# Mutating a minibinder against a Bradyrhizobium DUF2934 protein

The target is a DUF2934 domain-containing protein from Bradyrhizobium, possibly just one domain of it. Its binding site is mostly helical, with a short loop, and combines aliphatic and aromatic side chains with several lysines and arginines.

Target sequence: MDEQKKIEHQIELATRAAALVRDESTGHRFRSFAEELKRKLRRMMRRGQVRSRAYELWEQAGRPADRELEFWLEAERQLEEEREERKSPDASSKG

Starting binder, 85 residues: SIAEAKRQFDGLMKILSELLAQFSEKTYKKAMAEIKASIGSDADEAEILARLKAVQKATKGEADDDTIKTLLQATVQMKKLKKRL

Predicted structure:
Amino acid sequence: MDEQKKIEHQIELATRAAALVRDESTGHRFRSFAEELKRKLRRMMRRGQVRSRAYELWEQAGRPADRELEFWLEAERQLEEEREERKSPDASSKG
Amino acid sequence: SIAEAKRQFDGLMKILSELLAQFSEKTYKKAMAEIKASIGSDADEAEILARLKAVQKATKGEADDDTIKTLLQATVQMKKLKKRL
């Protein structure tokens, strides 16, 4: 969580810098950097979500040894399915 | 205008101070000293980056590469603004 908050703070600062400067090319550099940081944050948060879901699945399966990758992959699949549901919340109600 | 350039310079300096305040006193002091030295020098962007990377190494990588990029971009812009002041 500390690392996530540091990146969020850096995004805020880069965004403030972009709004502050009047130079077009410099403003674009700060906005582009802020977008890169936002992508990094999304990847970090997704990996955290996958890790948490994989742990839950592993516990539910009885904590089997040496099968962590299988639960990681299943967690990724479930979270991707849930992401698609947020884009089209009605899709799951239709067969 | 000169007043607008001063406002932007001061605003960027405040942003850098806020960013660096998240780190140890050693990192803050070394990074800020290098930023101020770079602003007053004829160093180009590549040289300033190298100097900031040296500070990063000297402070055991507390400020990561993304932080270094932010410091670099702000320093380069402040250097440009300083020439207008």
């Amino acid at each position: 969580m500390d690392e996530q908050k540091k990146i969020e703070h850096q995004i805020e600062l880069a965004t403030r810098a972009a709004a502050l400067v009047r130079d077009e090319s410099t403003g674009h550099r700060f906005r582009s950097f802020a977008e890169e940081l936002k992508r990094k944050l999304r990847r970090m948060m997704r990996r955290g979500q996958v890790r948490s879901r994989a742990y839950e699945l592993w516990e539910q399966a009885g904590r089997p040894a040496d099968r962590e990758l299988e639960f990681w992959l299943e967690a990724e699949r479930q979270l991707e399915e849930e992401r698609e549901e947020r884009k089209s919340p009605d899709a799951s109600s239709k067969g | 205008s000169i007043a607008e350039a001063k406002r932007q310079f001061d605003g960027l300096m405040k942003i850098l101070s806020e960013l660096l305040a998240q780190f140890s006193e050693k990192t803050y002091k070394k990074a800020m000293a290098e930023i101020k030295a770079s602003i007053g020098s004829d160093a180009d962007e590549a040289e300033i980056l190298a100097r900031l990377k040296a500070v990063q190494k000297a402070t055991k990588g507390e400020a990561d590469d993304d932080t270094i990029k932010t410091l670099l971009q702000a320093t380069v812009q402040m250097k440009k603004l300083k020439k207008r002041l």

The binder meets the target mainly through its helices 1 and 4. All structures and outcomes here are computed predictions, with no experimental check. Each variant is made from and compared with the current lead, which is initially the starting design.

## E18Q/A74L

Q: What happens with an amide at position 18 of helix 1 and a leucine at position 74 of helix 4?

A: E18Q/A74L ranks far worse. In the current lead, binder Glu18 forms a salt bridge with target Arg16, and Ala74 grazes target Phe30. The variant cannot be placed reliably on the target. Lost charge or added bulk could be responsible.

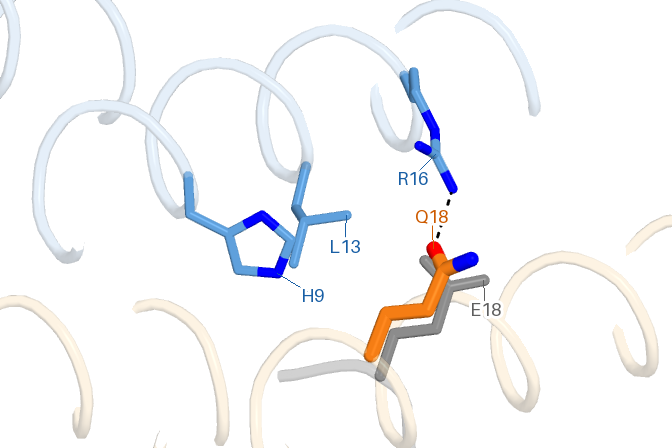
E18Q beside target His9, Leu13 and Arg16, with the old side chain gray, the new one orange and target residues blue. Throughout, dashed lines are the polar contacts of just the one model drawn; the description keeps to bonds found in a majority of the models.

## G11Y

Q: How does tyrosine fare in place of a helix 1 glycine?

A: Predicted binding is much weaker with G11Y. Binder Gly11 lies just within reach of target Leu20, so a large ring may have no room, though the variant's position is too uncertain to show a clash.

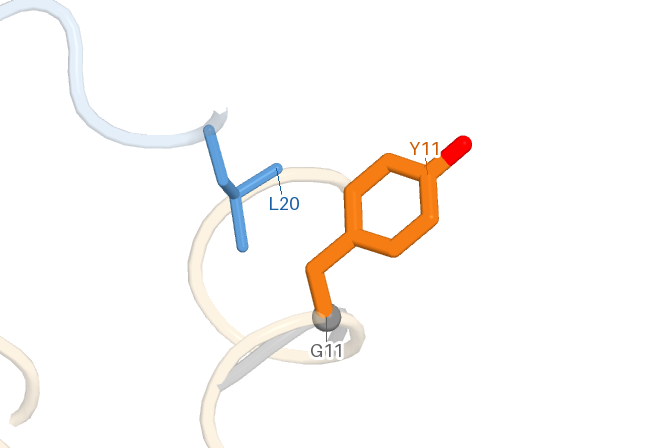
G11Y overlaid on the earlier pose, beside target Leu20.

## E18S/Q77E

Q: What if helix 1 gives up an acid and helix 4 takes one on?

A: E18S/Q77E makes the modelled interaction far weaker, with no clear binding mode. Serine cannot reproduce the salt bridge to target Arg16. Binder Gln77 rests against target Thr26 and hydrogen bonds to it, and a charge may suit that spot poorly. The two effects cannot be separated.

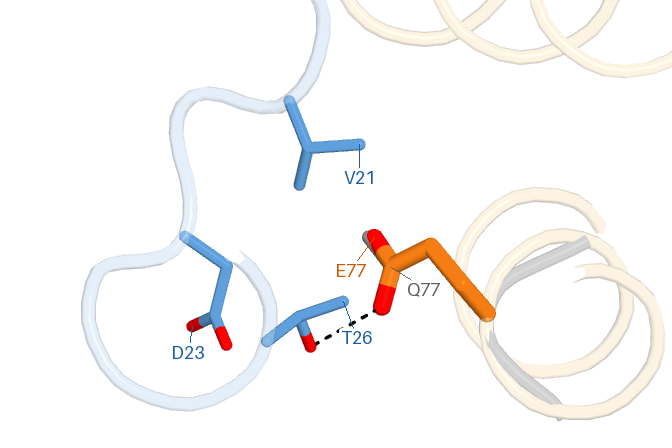
Q77E with target Val21, Asp23 and Thr26.

## E18F

Q: How does an aromatic ring at binder position 18 compare with glutamate?

A: E18F ranks far worse, and its placement is unreliable. Phenylalanine can stack against arginine but offers target Arg16 no opposite charge. All three variants that remove Glu18 fare badly, suggesting that the salt bridge matters, although only this one isolates the position.

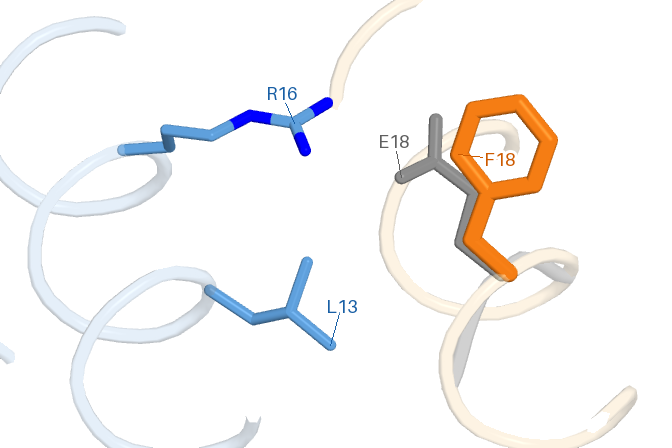
E18F overlaid on the earlier pose, near target Leu13 and Arg16.

## L12W/I15F

Q: What follows when two aliphatic residues of helix 1 become aromatic?

A: L12W/I15F is expected to reduce affinity sharply. In the current lead, Leu12 lies against target Leu20 and Val21, and Ile15 against target Leu13, Arg16 and Ala17. No dependable arrangement emerges for the variant. One or both rings may be too large for this close fit.

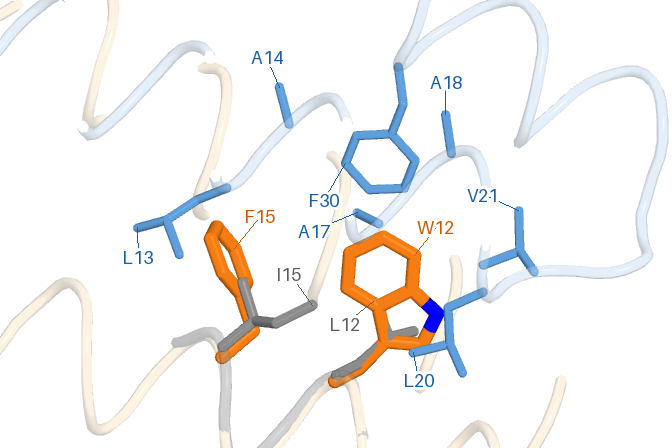
L12W/I15F overlaid on the earlier pose, among target residues including Leu13, Ala17, Leu20 and Val21.

## T70R

Q: What does arginine do at position 70 of helix 4?

A: The modelled interaction gets much weaker with T70R, leaving the complex ill defined. Binder Thr70 lightly brushes target Phe30 and Phe33. A long, charged side chain is plausibly hard to accommodate in these nonpolar surroundings.

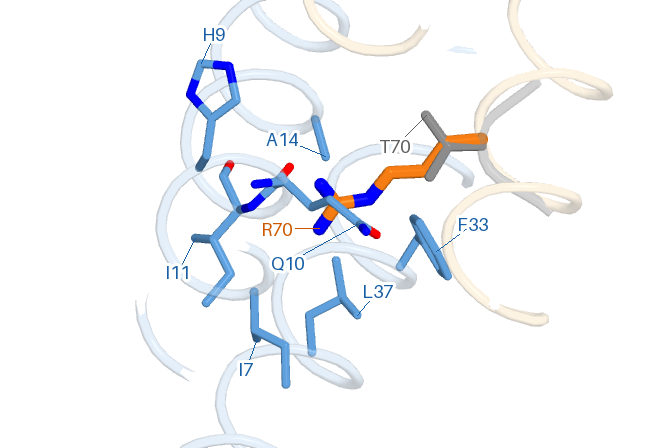
T70R overlaid on the earlier pose, near target residues including Gln10, Phe33 and Leu37.

## Q8N/L19V

Q: What is the effect of shortening two helix 1 side chains by one carbon each?

A: Q8N/L19V ranks far worse. Binder Gln8 contacts target Val21 and Arg22 and hydrogen bonds to the Arg22 backbone, while binder Leu19 meets target Gln10 and Leu13. Either shorter side chain might fail to reach its partners, but there is no trustworthy structure to confirm this.

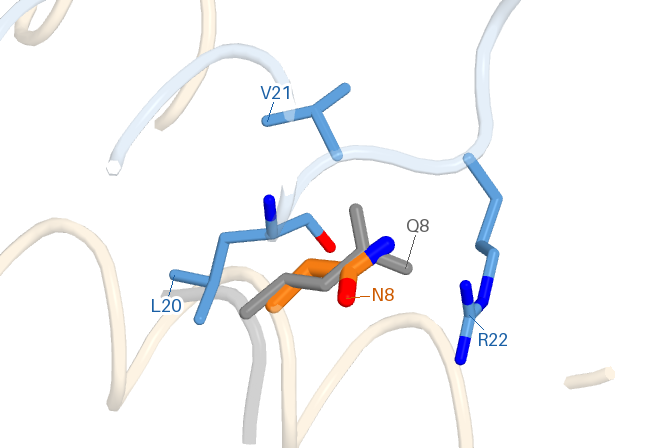
Q8N beside target Leu20, Val21 and Arg22.

## E4P/G11A

Q: How does helix 1 respond to proline at position 4 and alanine at 11?

A: With E4P/G11A, predicted binding is far weaker and the docking uncertain. Proline removes the acid with which binder Glu4 lies along target Arg22 and forms a salt bridge. Alanine adds a methyl group near target Leu20. Either change could contribute.

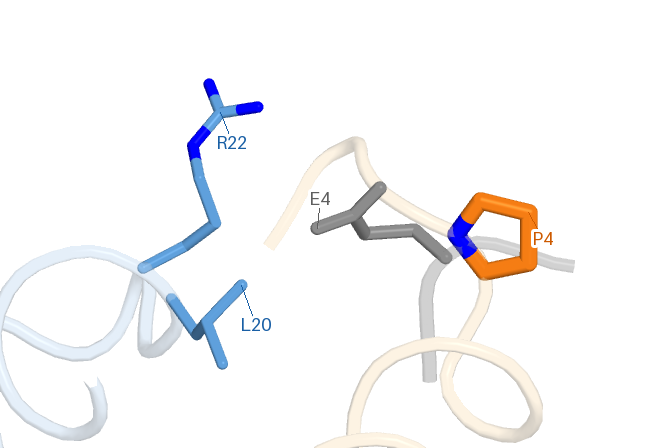
E4P with target Leu20 and Arg22.

## A74P/Q77M

Q: What comes of putting proline and methionine into helix 4?

A: A74P/Q77M ranks worse and has no well-defined place on the target. Proline may distort the helix near target Phe30, and methionine lacks the amide of binder Gln77, the hydrogen bond partner of target Thr26.

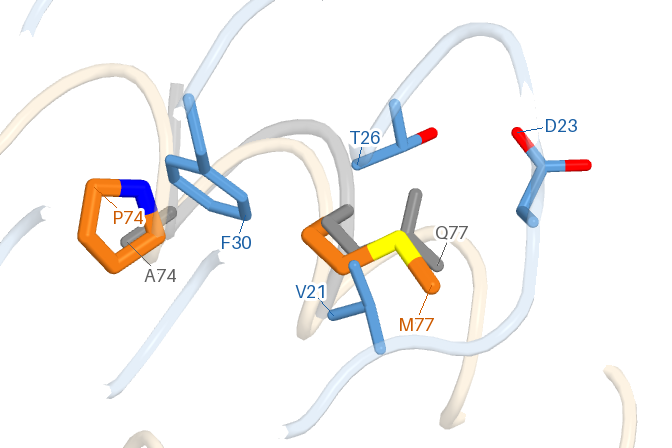
A74P/Q77M near target Val21, Asp23, Thr26 and Phe30.

## E4V/Q8N

Q: What if asparagine at binder position 8 is paired with valine at 4?

A: A large loss of affinity is predicted for E4V/Q8N. Both original residues engage target Arg22, one through its charge and one through its backbone. The new contacts are unresolved, but the hold on this loop probably suffers. Q8N again has a companion, so its own cost is unknown.

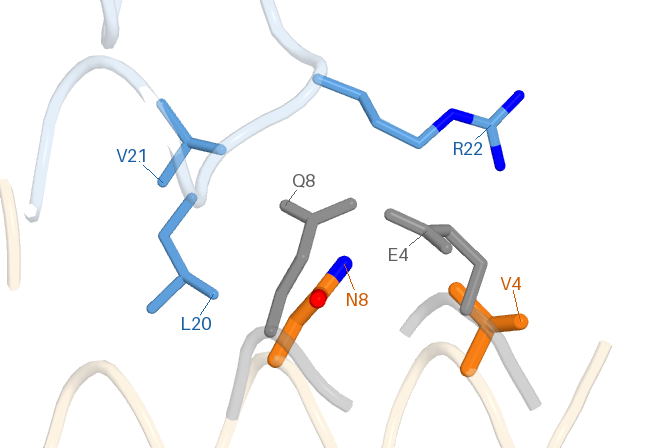
E4V/Q8N beside target Leu20, Val21 and Arg22.

## K80H

Q: How does histidine compare with lysine late in helix 4?

A: K80H weakens the modelled interaction. Binder Lys80 only skims target Thr26, and the variant has no reliable placement. The contacts do not explain this result.

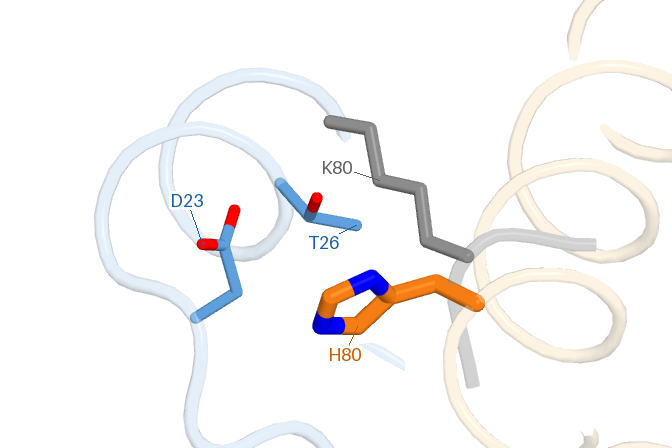
K80H with target Asp23 and Thr26.

## R7S

Q: What happens when serine replaces the arginine in helix 1?

A: R7S ranks worse, so the starting design remains the current lead. Binder Arg7 has only marginal contact with target Leu20, and the variant's binding mode is unclear, leaving the cause open.

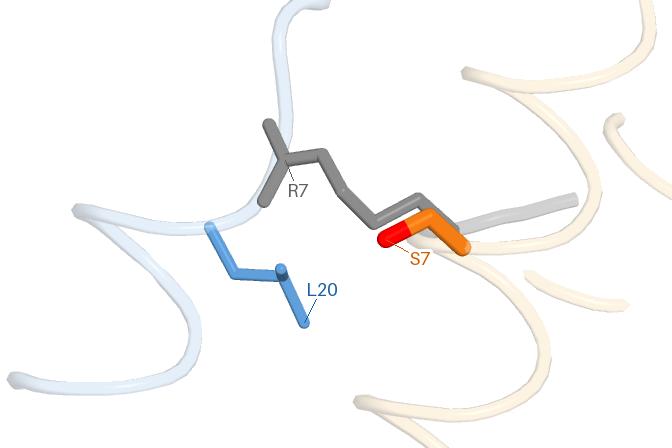
R7S beside target Leu20.

## D64E

Q: What does a longer acid do in the loop before helix 4?

A: D64E ranks better and becomes the current lead. Like aspartate, binder Glu64 forms a salt bridge with target Lys40 while sitting near the like charge of target Glu3. Elsewhere, binder Leu12 gains contact with target Phe30. The unchanged local partners offer no clear reason for the gain.

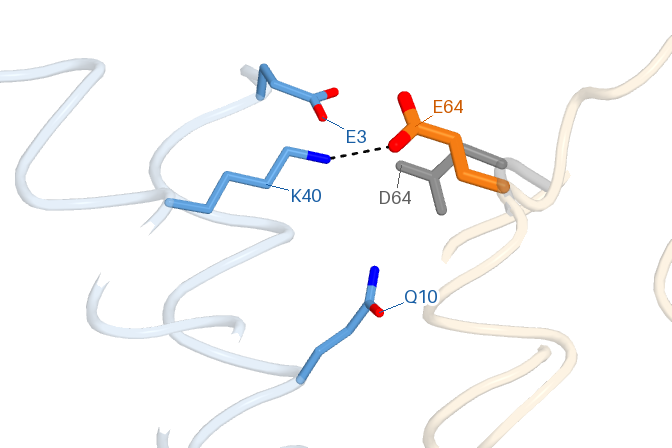
D64E with target Glu3, Gln10 and Lys40.

## Q22L/Q73W

Q: What if a glutamine in each of helices 1 and 4 turns hydrophobic?

A: Predicted binding is about the same with Q22L/Q73W, which is not carried forward. Binder Leu22 keeps the contact with target His9 and adds Met1. Binder Trp73 covers target Arg29, Phe30 and Phe33 as glutamine does, but without the hydrogen bond to Arg29.

Meanwhile, binder Asp66 trades target Leu37 for Phe33 and loses its salt bridge to Lys40, and binder Leu12 leaves target Phe30. Gains and losses may cancel.

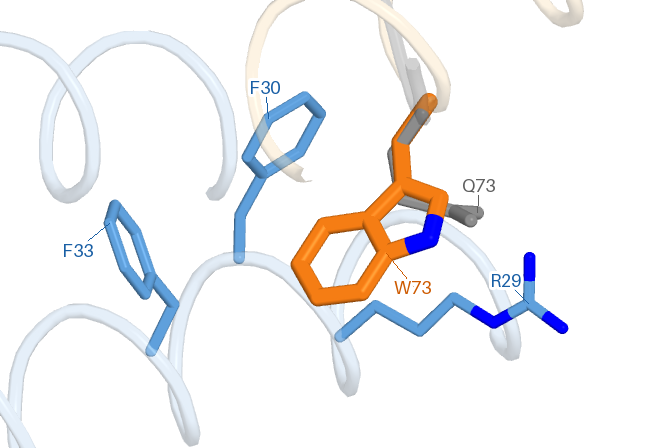
Q73W with target Arg29, Phe30 and Phe33.

## E64T/T70I

Q: How do threonine at loop position 64 and isoleucine at helix position 70 fare together?

A: E64T/T70I is expected to enhance affinity and becomes the current lead. Binder Thr64 makes no lasting target contact, giving up both the bridge to Lys40 and the like-charge approach to Glu3. Binder Ile70 settles against target Phe33, which threonine only brushes, and binder Gln22 gains contact with target Lys6.

Isoleucine is branched like threonine but nonpolar, so it may suit a spot where arginine does badly. Reduced repulsion could also help, and neither mutation can take sole credit.

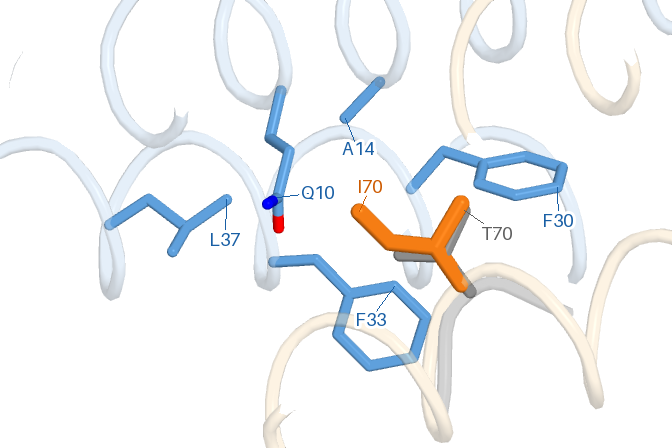
T70I among target Gln10, Ala14, Phe30, Phe33 and Leu37.

## Q8D/L19W

Q: What results from aspartate at position 8 and tryptophan at 19 in helix 1?

A: Q8D/L19W ranks far worse than the current lead and cannot be positioned with confidence. Aspartate is shorter than glutamine and lacks its hydrogen bond donor, which may break the link to the backbone of target Arg22. Tryptophan may crowd target Gln10 and Leu13, where leucine fits.

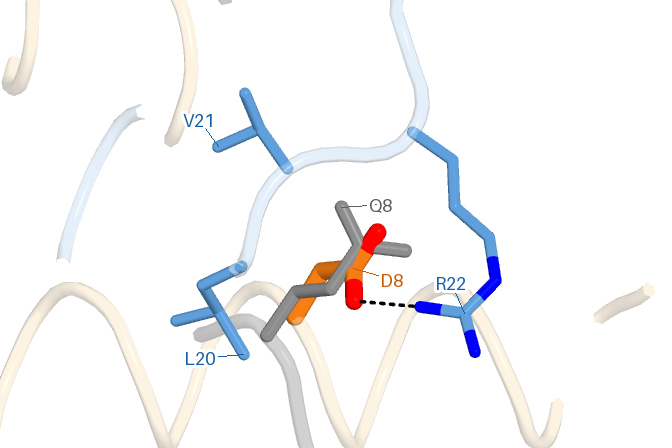
Q8D beside target Leu20, Val21 and Arg22.

## T67D/Q73I

Q: How does helix 4 respond to aspartate at position 67 and isoleucine at 73?

A: Predicted binding is stronger with T67D/Q73I, and both mutations are kept. Binder Asp67 retains threonine's hydrogen bond to target Gln10 and adds a salt bridge with Lys6. Binder Ile73 stays against target Arg29 and Phe30, but drops glutamine's contacts with Thr26 and Phe33 and its hydrogen bond to Arg29.

Binder Asp66, Ile70 and Gln77 gain contacts with target Phe33, Gln10 and Asp23, respectively, while binder Leu12, Glu18 and Leu19 lose those with target Phe30, Leu13 and Gln10. The new charge pair is a plausible contributor, but neither mutation is tested alone.

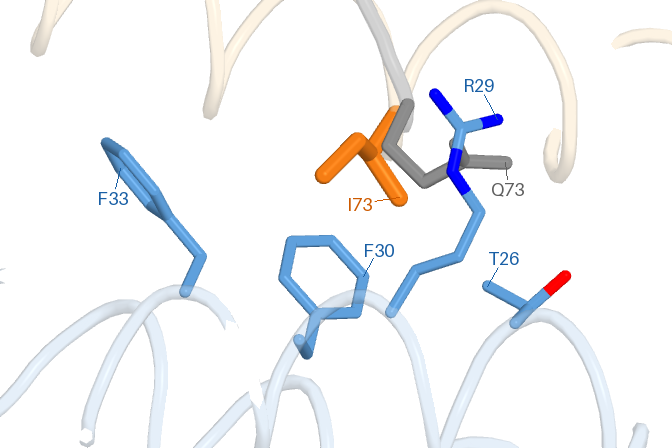
Q73I with target Thr26, Arg29, Phe30 and Phe33.

## What this target wants from a binder

The best design overall carries D64T/T67D/T70I/Q73I, with position 64 reaching threonine by way of glutamate. It ranks far better than the start, and its interface is predicted with confidence.

Final sequence: SIAEAKRQFDGLMKILSELLAQFSEKTYKKAMAEIKASIGSDADEAEILARLKAVQKATKGEATDDDIKILLIATVQMKKLKKRL

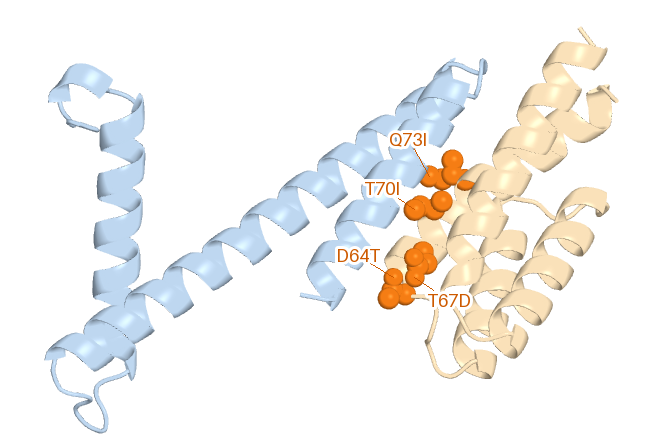
The final complex, with the target pale blue, the binder pale orange and side chains that differ from the start as orange spheres.

On helix 1, the predictions favor the original side chains. Binder Glu4 and Glu18 pair with target Arg22 and Arg16, and binder Gln8 reaches the backbone of the target loop. Medium-sized aliphatic residues at binder positions 12, 15 and 19 cover the strip formed by target Leu13, Ala17, Leu20 and Val21.

On helix 4, they favor a nonpolar centre with polar edges. Binder Ile70 and Ile73 meet target Phe33 and Phe30, binder Asp66 and Asp67 pair with target Lys40 and Lys6, and binder Gln77 hydrogen bonds to target Thr26. From helix 3, Glu45 adds a salt bridge to target Arg29. Position 64 can be neutral, at least alongside Ile70.

The predictions argue against aromatic residues at binder positions 11 and 18, arginine at 70, and the R7S and K80H swaps, so even a lightly touching position is not necessarily free to change. Paired mutations suggest, less directly, avoiding loss of the acid at 4, shorter side chains at 8, bulky rings at 12, 15 and 19, and proline within helix 4.